Mutating a minibinder against an aldehyde-activating protein

The target was the aldehyde-activating protein from Sphingomonadales.

Target sequence: MAHGAGCLCGAVRISIDAEPMAARMCWCRLCQYLGGGTGTVNVCFPADKVETQGEVRWHESVADSGNRMRRGFCPQCGTPLFSLAESRPHLLFIRAGALDDPGLIGPQAVIWTSTAPDWAHIDPDLPHYPAQIPPVS

Starting binder sequence: GERERRFVKNAVIMEIFQIFEAEGDFDPMPDAREMLSHMSLKELEELLAELQSMSAEEGLREVKRLVAEFLRRQAAAARQ

In silico complex, binder last:
Amino acid sequence: MAHGAGCLCGAVRISIDAEPMAARMCWCRLCQYLGGGTGTVNVCFPADKVETQGEVRWHESVADSGNRMRRGFCPQCGTPLFSLAESRPHLLFIRAGALDDPGLIGPQAVIWTSTAPDWAHIDPDLPHYPAQIPPVS
Amino acid sequence: GERERRFVKNAVIMEIFQIFEAEGDFDPMPDAREMLSHMSLKELEELLAELQSMSAEEGLREVKRLVAEFLRRQAAAARQ
């Protein structure tokens, strides 16, 4: 099924021709800068199934995991839209709050719980990972 | 209980996602999630332990095998 996303002001529209693969909430410090008092919930889609209209501006940084990251946002209204790791260019994460239906999929795990502030509520019914989910061998 | 089942199901989803990420093949992911929604707590616990003991290549093959079997069962049930 097709899904939609976009920024607050409407300058960026996103069409998604895939079902979400997974969703997780991240409490790393970089995600906290984006969340304004929370981490971010990030929904994974195949990058080649996501089309964007409008200008997306990208900020490049190194995540707490050590991965080189690109984070896309609307330059007109500031809405955070995308995250991708340069090592995984076939995966695109869309911020759940940018989805036309933010209830499409809820987080299935919480990562980087070790950097969450003491006041953060972290759902005890989800798997928690203190940092990145360990890689498989 | 249902809380425990959902917890373990989500852990299996994360394990499968890591396997697919390592192997670069995500096509089975929506069917895998549907398959997991039909599994008991015991089945989910057993699958989690199995996948954690496998290499990414072995895990990918196993998940694909299980998904194919699940889809065959769903197709057979729909014909009834």

Every structure and every effect on binding described here was a computed prediction, presumably a reasonable guess, and none was measured.

The first candidate changed the binder's glutamine 18 to leucine, and predicted binding dropped. Gln18, in helix 1, had hydrogen bonded to the backbone of target Ile133 and Pro134. Leucine lay against target Ile133 and Val136, but its side chain cannot form hydrogen bonds, and the added nonpolar contact apparently did not repay their loss. The starting design remained the incumbent, the best so far.

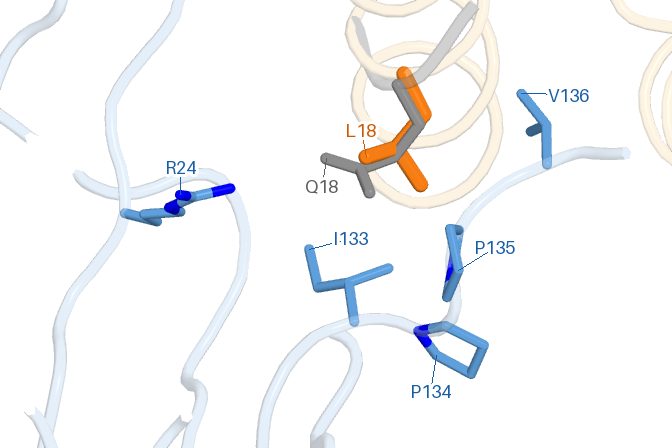
Glutamine 18 to leucine, with the old side chain gray, the new one orange, and target residues including Ile133, Pro134 and Val136 blue. The close-ups each come from a single predicted structure, whose polar contacts are dashed; the description keeps to bonds found in a majority of the models.

Put simply, mutating phenylalanine 17 to valine made the modelled binder stick far less tightly. The ring, also on helix 1, had rested on Ala22 and Cys44 in the target's strands. With valine, probably too short to fill that space, the binder could not be placed reliably. Phe17 stayed.

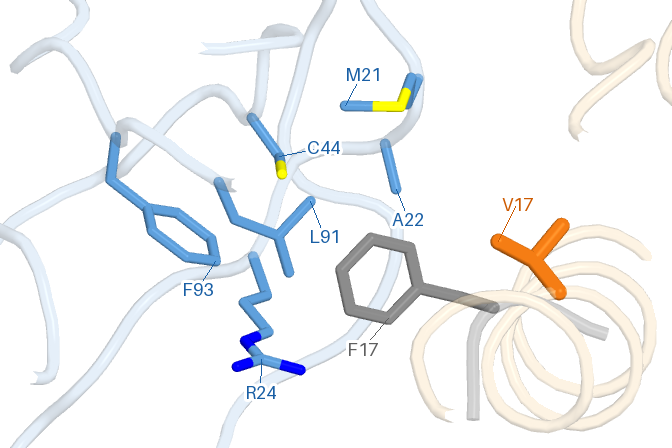
Phenylalanine 17 to valine, overlaid on the earlier pose near target Ala22, Cys44 and Leu91.

The next candidate combined proline 28 to isoleucine, methionine 29 to phenylalanine and proline 30 to serine, which improved predicted binding. In helix 2, Phe29 took over methionine's contact with target Met21, while Ser30 gave up a faint touch on target Glu19. Loop position 28 made no lasting contact before or after. A ring may suit Met21 better, or removing the prolines may have eased the backbone, but the effects could not be separated. This candidate became the incumbent.

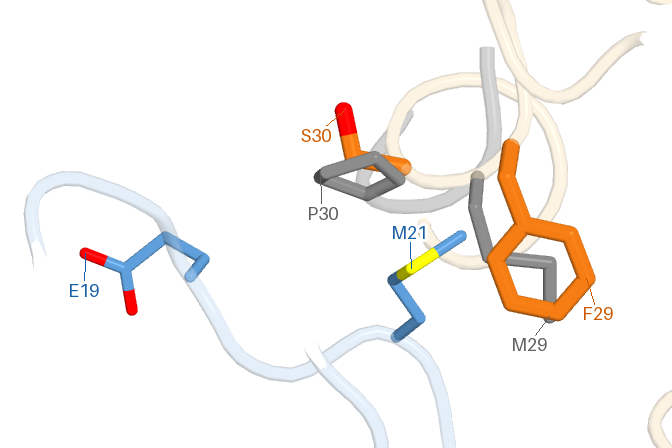
Methionine 29 to phenylalanine and proline 30 to serine, beside target Glu19 and Met21.

For phenylalanine 17 to isoleucine, the computed effect on binding was strongly unfavorable. The incumbent's ring touched target Ala22, Cys44 and Leu91, whereas the mutant gave no trustworthy complex and was dropped. Isoleucine, like valine, is nonpolar and branched near the backbone, so the site seemed to need the ring's reach and shape as well as its oiliness.

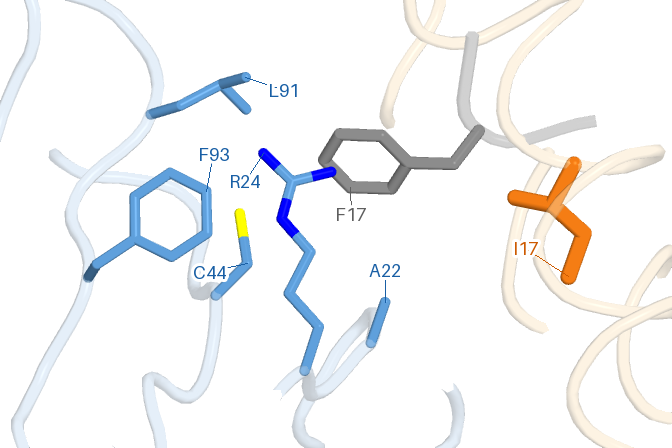
Phenylalanine 17 to isoleucine, overlaid on the earlier pose near target Ala22, Cys44 and Leu91.

Lysine 9 to arginine was tried with arginine 33 to tyrosine, and modelled binding fell. Position 9, in helix 1, did not engage the target with either residue. In helix 2, Tyr33 exchanged arginine's hydrogen bond to the backbone of target Pro20 for one to target Gln108. That may have been a poor trade, though neither mutation was tested alone. Both were discarded.

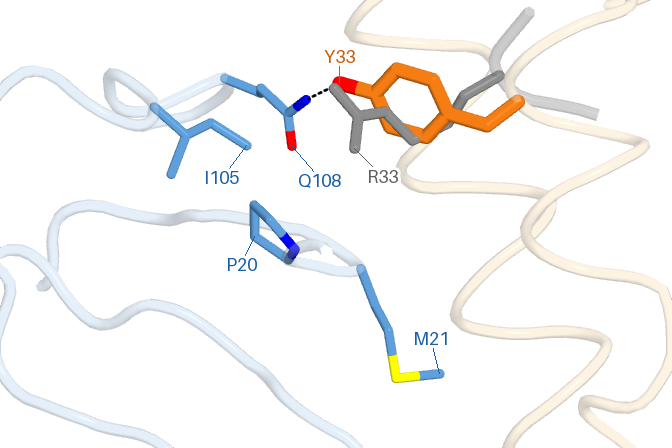
Arginine 33 to tyrosine, with target Pro20, Met21 and Gln108.

Changing phenylalanine 29 to valine was predicted to loosen the binder's hold. Valine still reached target Met21, but elsewhere the binder's Ile19 lost contact with target Val136. The smaller side chain perhaps covered Met21 less well and let the binder shift. The incumbent kept Phe29.

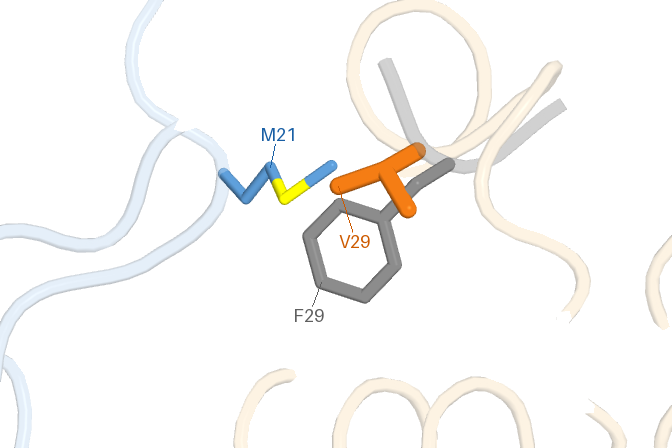
Phenylalanine 29 to valine, next to target Met21.

Next came alanine 11 to tyrosine, glutamate 21 to arginine and phenylalanine 26 to lysine, which greatly worsened predicted binding. In helix 1, Ala11 had grazed target Pro127 and Tyr129, and Glu21 had formed a salt bridge with target Arg88. Phe26, in the following loop, had nestled against target Met21, His90 and Leu91. No convincing bound arrangement remained. Crowding at 11, charge repulsion at 21 or loss of the ring at 26 could each have contributed. The incumbent stood.

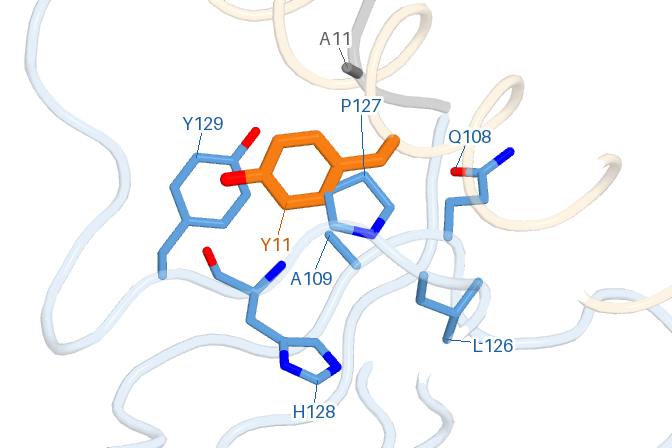
Alanine 11 to tyrosine, overlaid on the earlier pose near target Pro127, His128 and Tyr129.

The predicted effect of glutamate 15 to glutamine was favorable. This helix 1 position only brushed target Val136 with either side chain, so the contacts did not explain the gain. Removing a negative charge at the edge of the interface may have helped. Gln15 was carried into the new incumbent.

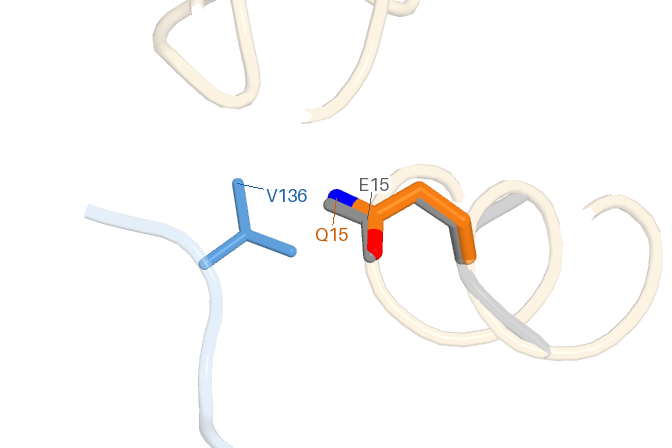
Glutamate 15 to glutamine, beside target Val136.

Isoleucine 13 to valine, phenylalanine 17 to proline and serine 55 to aspartate were tried together, and computed binding fell sharply. Ile13 had leaned on target Gln108, Phe17 had covered target Ala22, Cys44 and Leu91, and the loop residue Ser55 had skimmed target Val136 and Ser137. The candidate had no dependable placement and was set aside. Proline was the likeliest cause, since it removes the ring and tends to break helices, but the other mutations may have added to the loss.

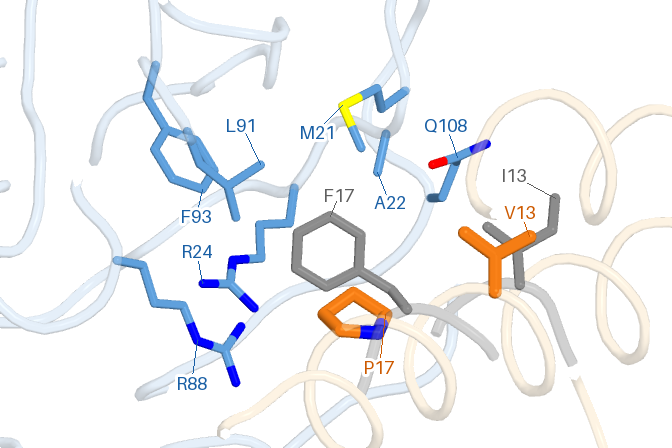
Phenylalanine 17 to proline and isoleucine 13 to valine, near target Ala22, Leu91 and Gln108.

In short, arginine 3 to aspartate made the modelled binder stick less tightly. Arg3, near the start of helix 1, had formed a salt bridge with target Asp125. Aspartate put two negative charges close together, presumably turning attraction into repulsion. A new contact between binder Phe17 and target Met21 did not make up the difference, and Arg3 was retained.

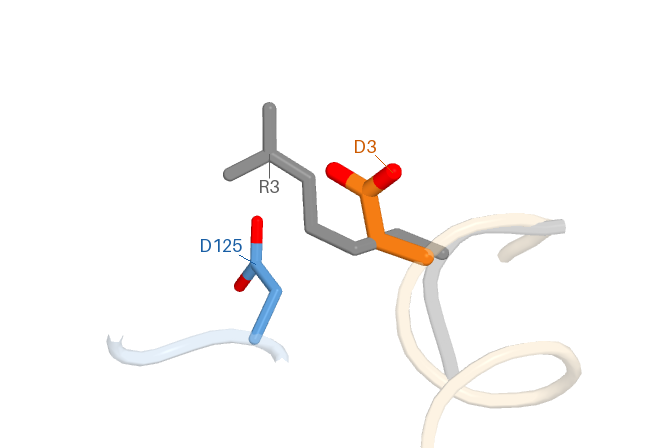
Arginine 3 to aspartate, next to target Asp125.

Another candidate paired alanine 11 to glycine with glutamate 21 to phenylalanine, which made predicted binding much worse. Ala11 had scarcely met target Pro127, while Glu21 had lain against target Arg88 and Leu91, pairing with the arginine's charge. The binder's position now became uncertain. Phenylalanine cannot form that salt bridge, and glycine tends to destabilize helices, so either could have been responsible. Neither was kept.

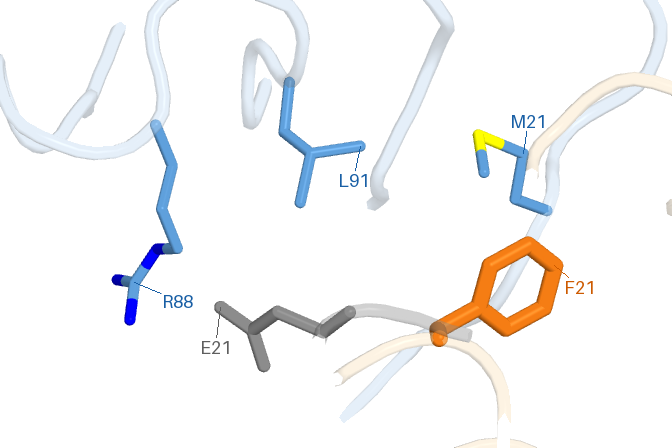
Glutamate 21 to phenylalanine, overlaid on the earlier pose near target Met21, Arg88 and Leu91.

For phenylalanine 7 to glutamate, glutamine 15 to leucine and phenylalanine 29 to tyrosine, the joint computed effect was unfavorable. Phe7, in helix 1, had spanned target Asp125, Leu126 and Pro127. Glutamate no longer reached Pro127 and brought a negative charge toward Asp125. Leu15 still only grazed target Val136, and Tyr29 added a hydrogen bond to the backbone of target Met21, a residue that binder Phe17 now also touched. However, binder Ile19 and Phe26 lost target Val136 and His90, respectively, and binder Arg33 lost its hydrogen bond to target Pro20. The losses apparently outweighed the gains, and the incumbent was unchanged.

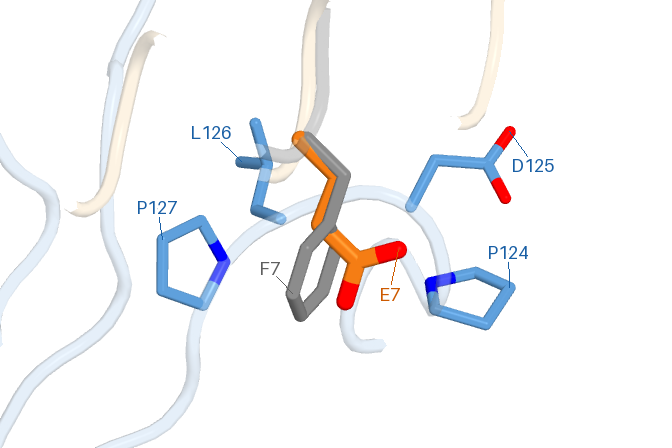
Phenylalanine 7 to glutamate, along target Asp125, Leu126 and Pro127.

Glutamate 21 to aspartate was tried with phenylalanine 26 to tryptophan, and predicted binding rose. The shorter Asp21 gave up target Leu91 but preserved the salt bridge with target Arg88. Trp26 kept the contacts with target Met21, His90 and Leu91 and added a hydrogen bond to His90, which phenylalanine's ring could not supply. Binder Met14 also exchanged target Gln108 for Tyr129. The new bond was a plausible source of the gain, although neither mutation was isolated. Both entered the incumbent.

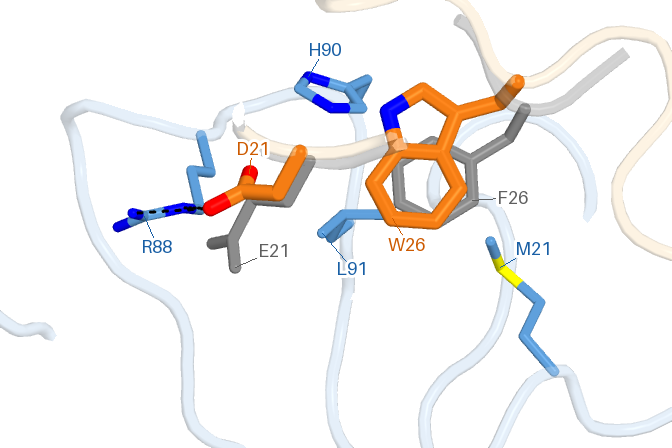
Phenylalanine 26 to tryptophan and glutamate 21 to aspartate, with target Met21, Arg88, His90 and Leu91.

Together, phenylalanine 7 to tyrosine, asparagine 10 to phenylalanine and phenylalanine 29 to methionine were predicted to weaken the binder's grip severely. Phe7 had lain along target Asp125 to Pro127, Asn10 against target Gln108 and Pro127, and Phe29 on target Met21. No credible complex emerged, and the candidate was rejected. Methionine 29 had been tolerated in the starting design, so extra bulk at 7 or 10 seemed the more likely cause.

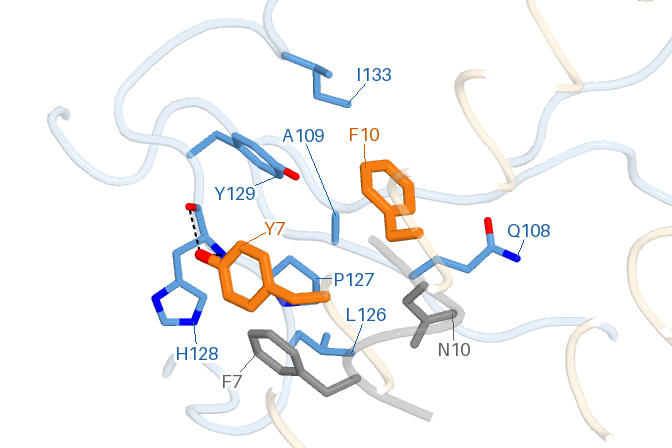
Asparagine 10 to phenylalanine and phenylalanine 7 to tyrosine, near target Gln108, Leu126 and Pro127.

Then came glutamine 18 to arginine, which greatly worsened modelled binding. Like leucine earlier, arginine touched target Ile133 and Val136 but lost the hydrogen bonds to the backbone of Ile133 and Pro134. Arginine can donate such bonds, so the length and geometry of glutamine probably mattered, and the added charge may have cost more. Gln18 stayed.

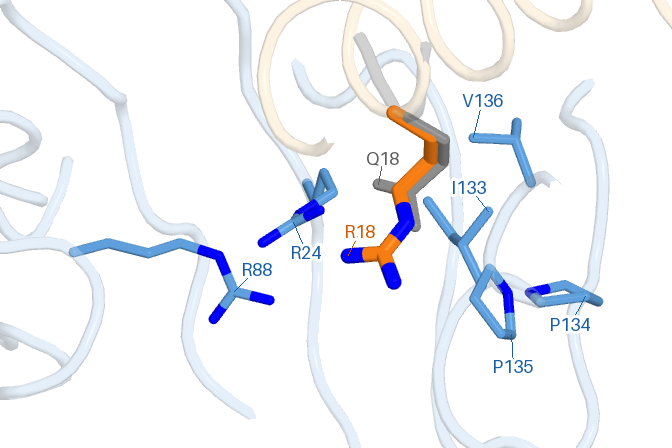
Glutamine 18 to arginine, with target Arg24, Arg88, Ile133, Pro134 and Val136.

The computed effect of asparagine 10 to valine was strongly unfavorable. Asn10, in helix 1, had fitted against target Gln108 and Pro127, and without it the binder found no well-defined seat. A branched, nonpolar side chain may have suited neither that spot nor the helix, though the contacts alone did not explain so large a loss. The incumbent kept Asn10.

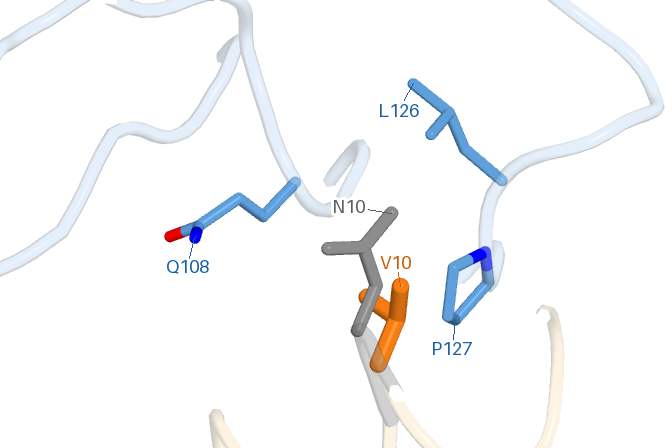
Asparagine 10 to valine, beside target Gln108, Leu126 and Pro127.

Aspartate 21 to threonine was tried, and predicted binding dropped. Threonine still touched target Arg88 but, being neutral, formed no salt bridge. This single mutation suggested that the negative charge itself mattered, and Asp21 was retained.

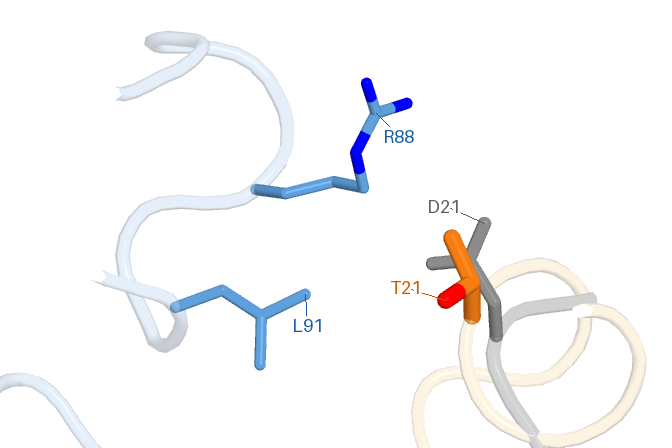
Aspartate 21 to threonine, next to target Arg88 and Leu91.

The best design overall was therefore the incumbent carrying Gln15, Asp21, Trp26, Ile28, Phe29 and Ser30. It was predicted to bind far better than the starting design, and its interface was modelled with confidence.

Final binder sequence: GERERRFVKNAVIMQIFQIFDAEGDWDIFSDAREMLSHMSLKELEELLAELQSMSAEEGLREVKRLVAEFLRRQAAAARQ

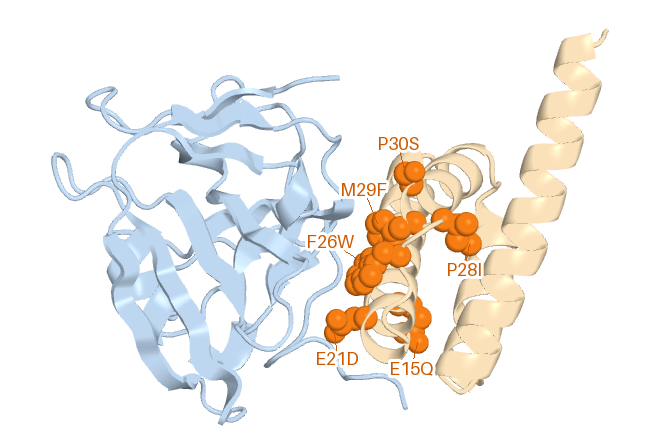
The whole final complex, with the target pale blue, the binder pale orange, and side chains that differ from the start as orange spheres.

Against this target, the predictions favored an interface carried mainly by the binder's helix 1. That meant a positive Arg3 facing target Asp125, an acidic residue at 21 facing target Arg88, and an aromatic Phe17 over target Ala22 and Cys44. It also meant two amides, Asn10 against target Gln108 and Pro127, and Gln18 bonding to the backbone of target Ile133 and Pro134. Binder Phe7, Ile13, Met14 and Ile19 supplied nonpolar contact, Arg33 rested on target Met21, and the backbone of Ala56 bonded to that of target Ser137, though none of these was varied alone.

Beyond helix 1, the predictions favored rings around target Met21, namely Phe29 and a Trp26 that also bonded to target His90, each introduced alongside other mutations. At the edge of the interface, they preferred glutamine to glutamate at 15. They disfavored small or branched replacements at 17, valine at 10 or 29, leucine or arginine at 18, a negative charge at 3, and loss of the negative charge at 21.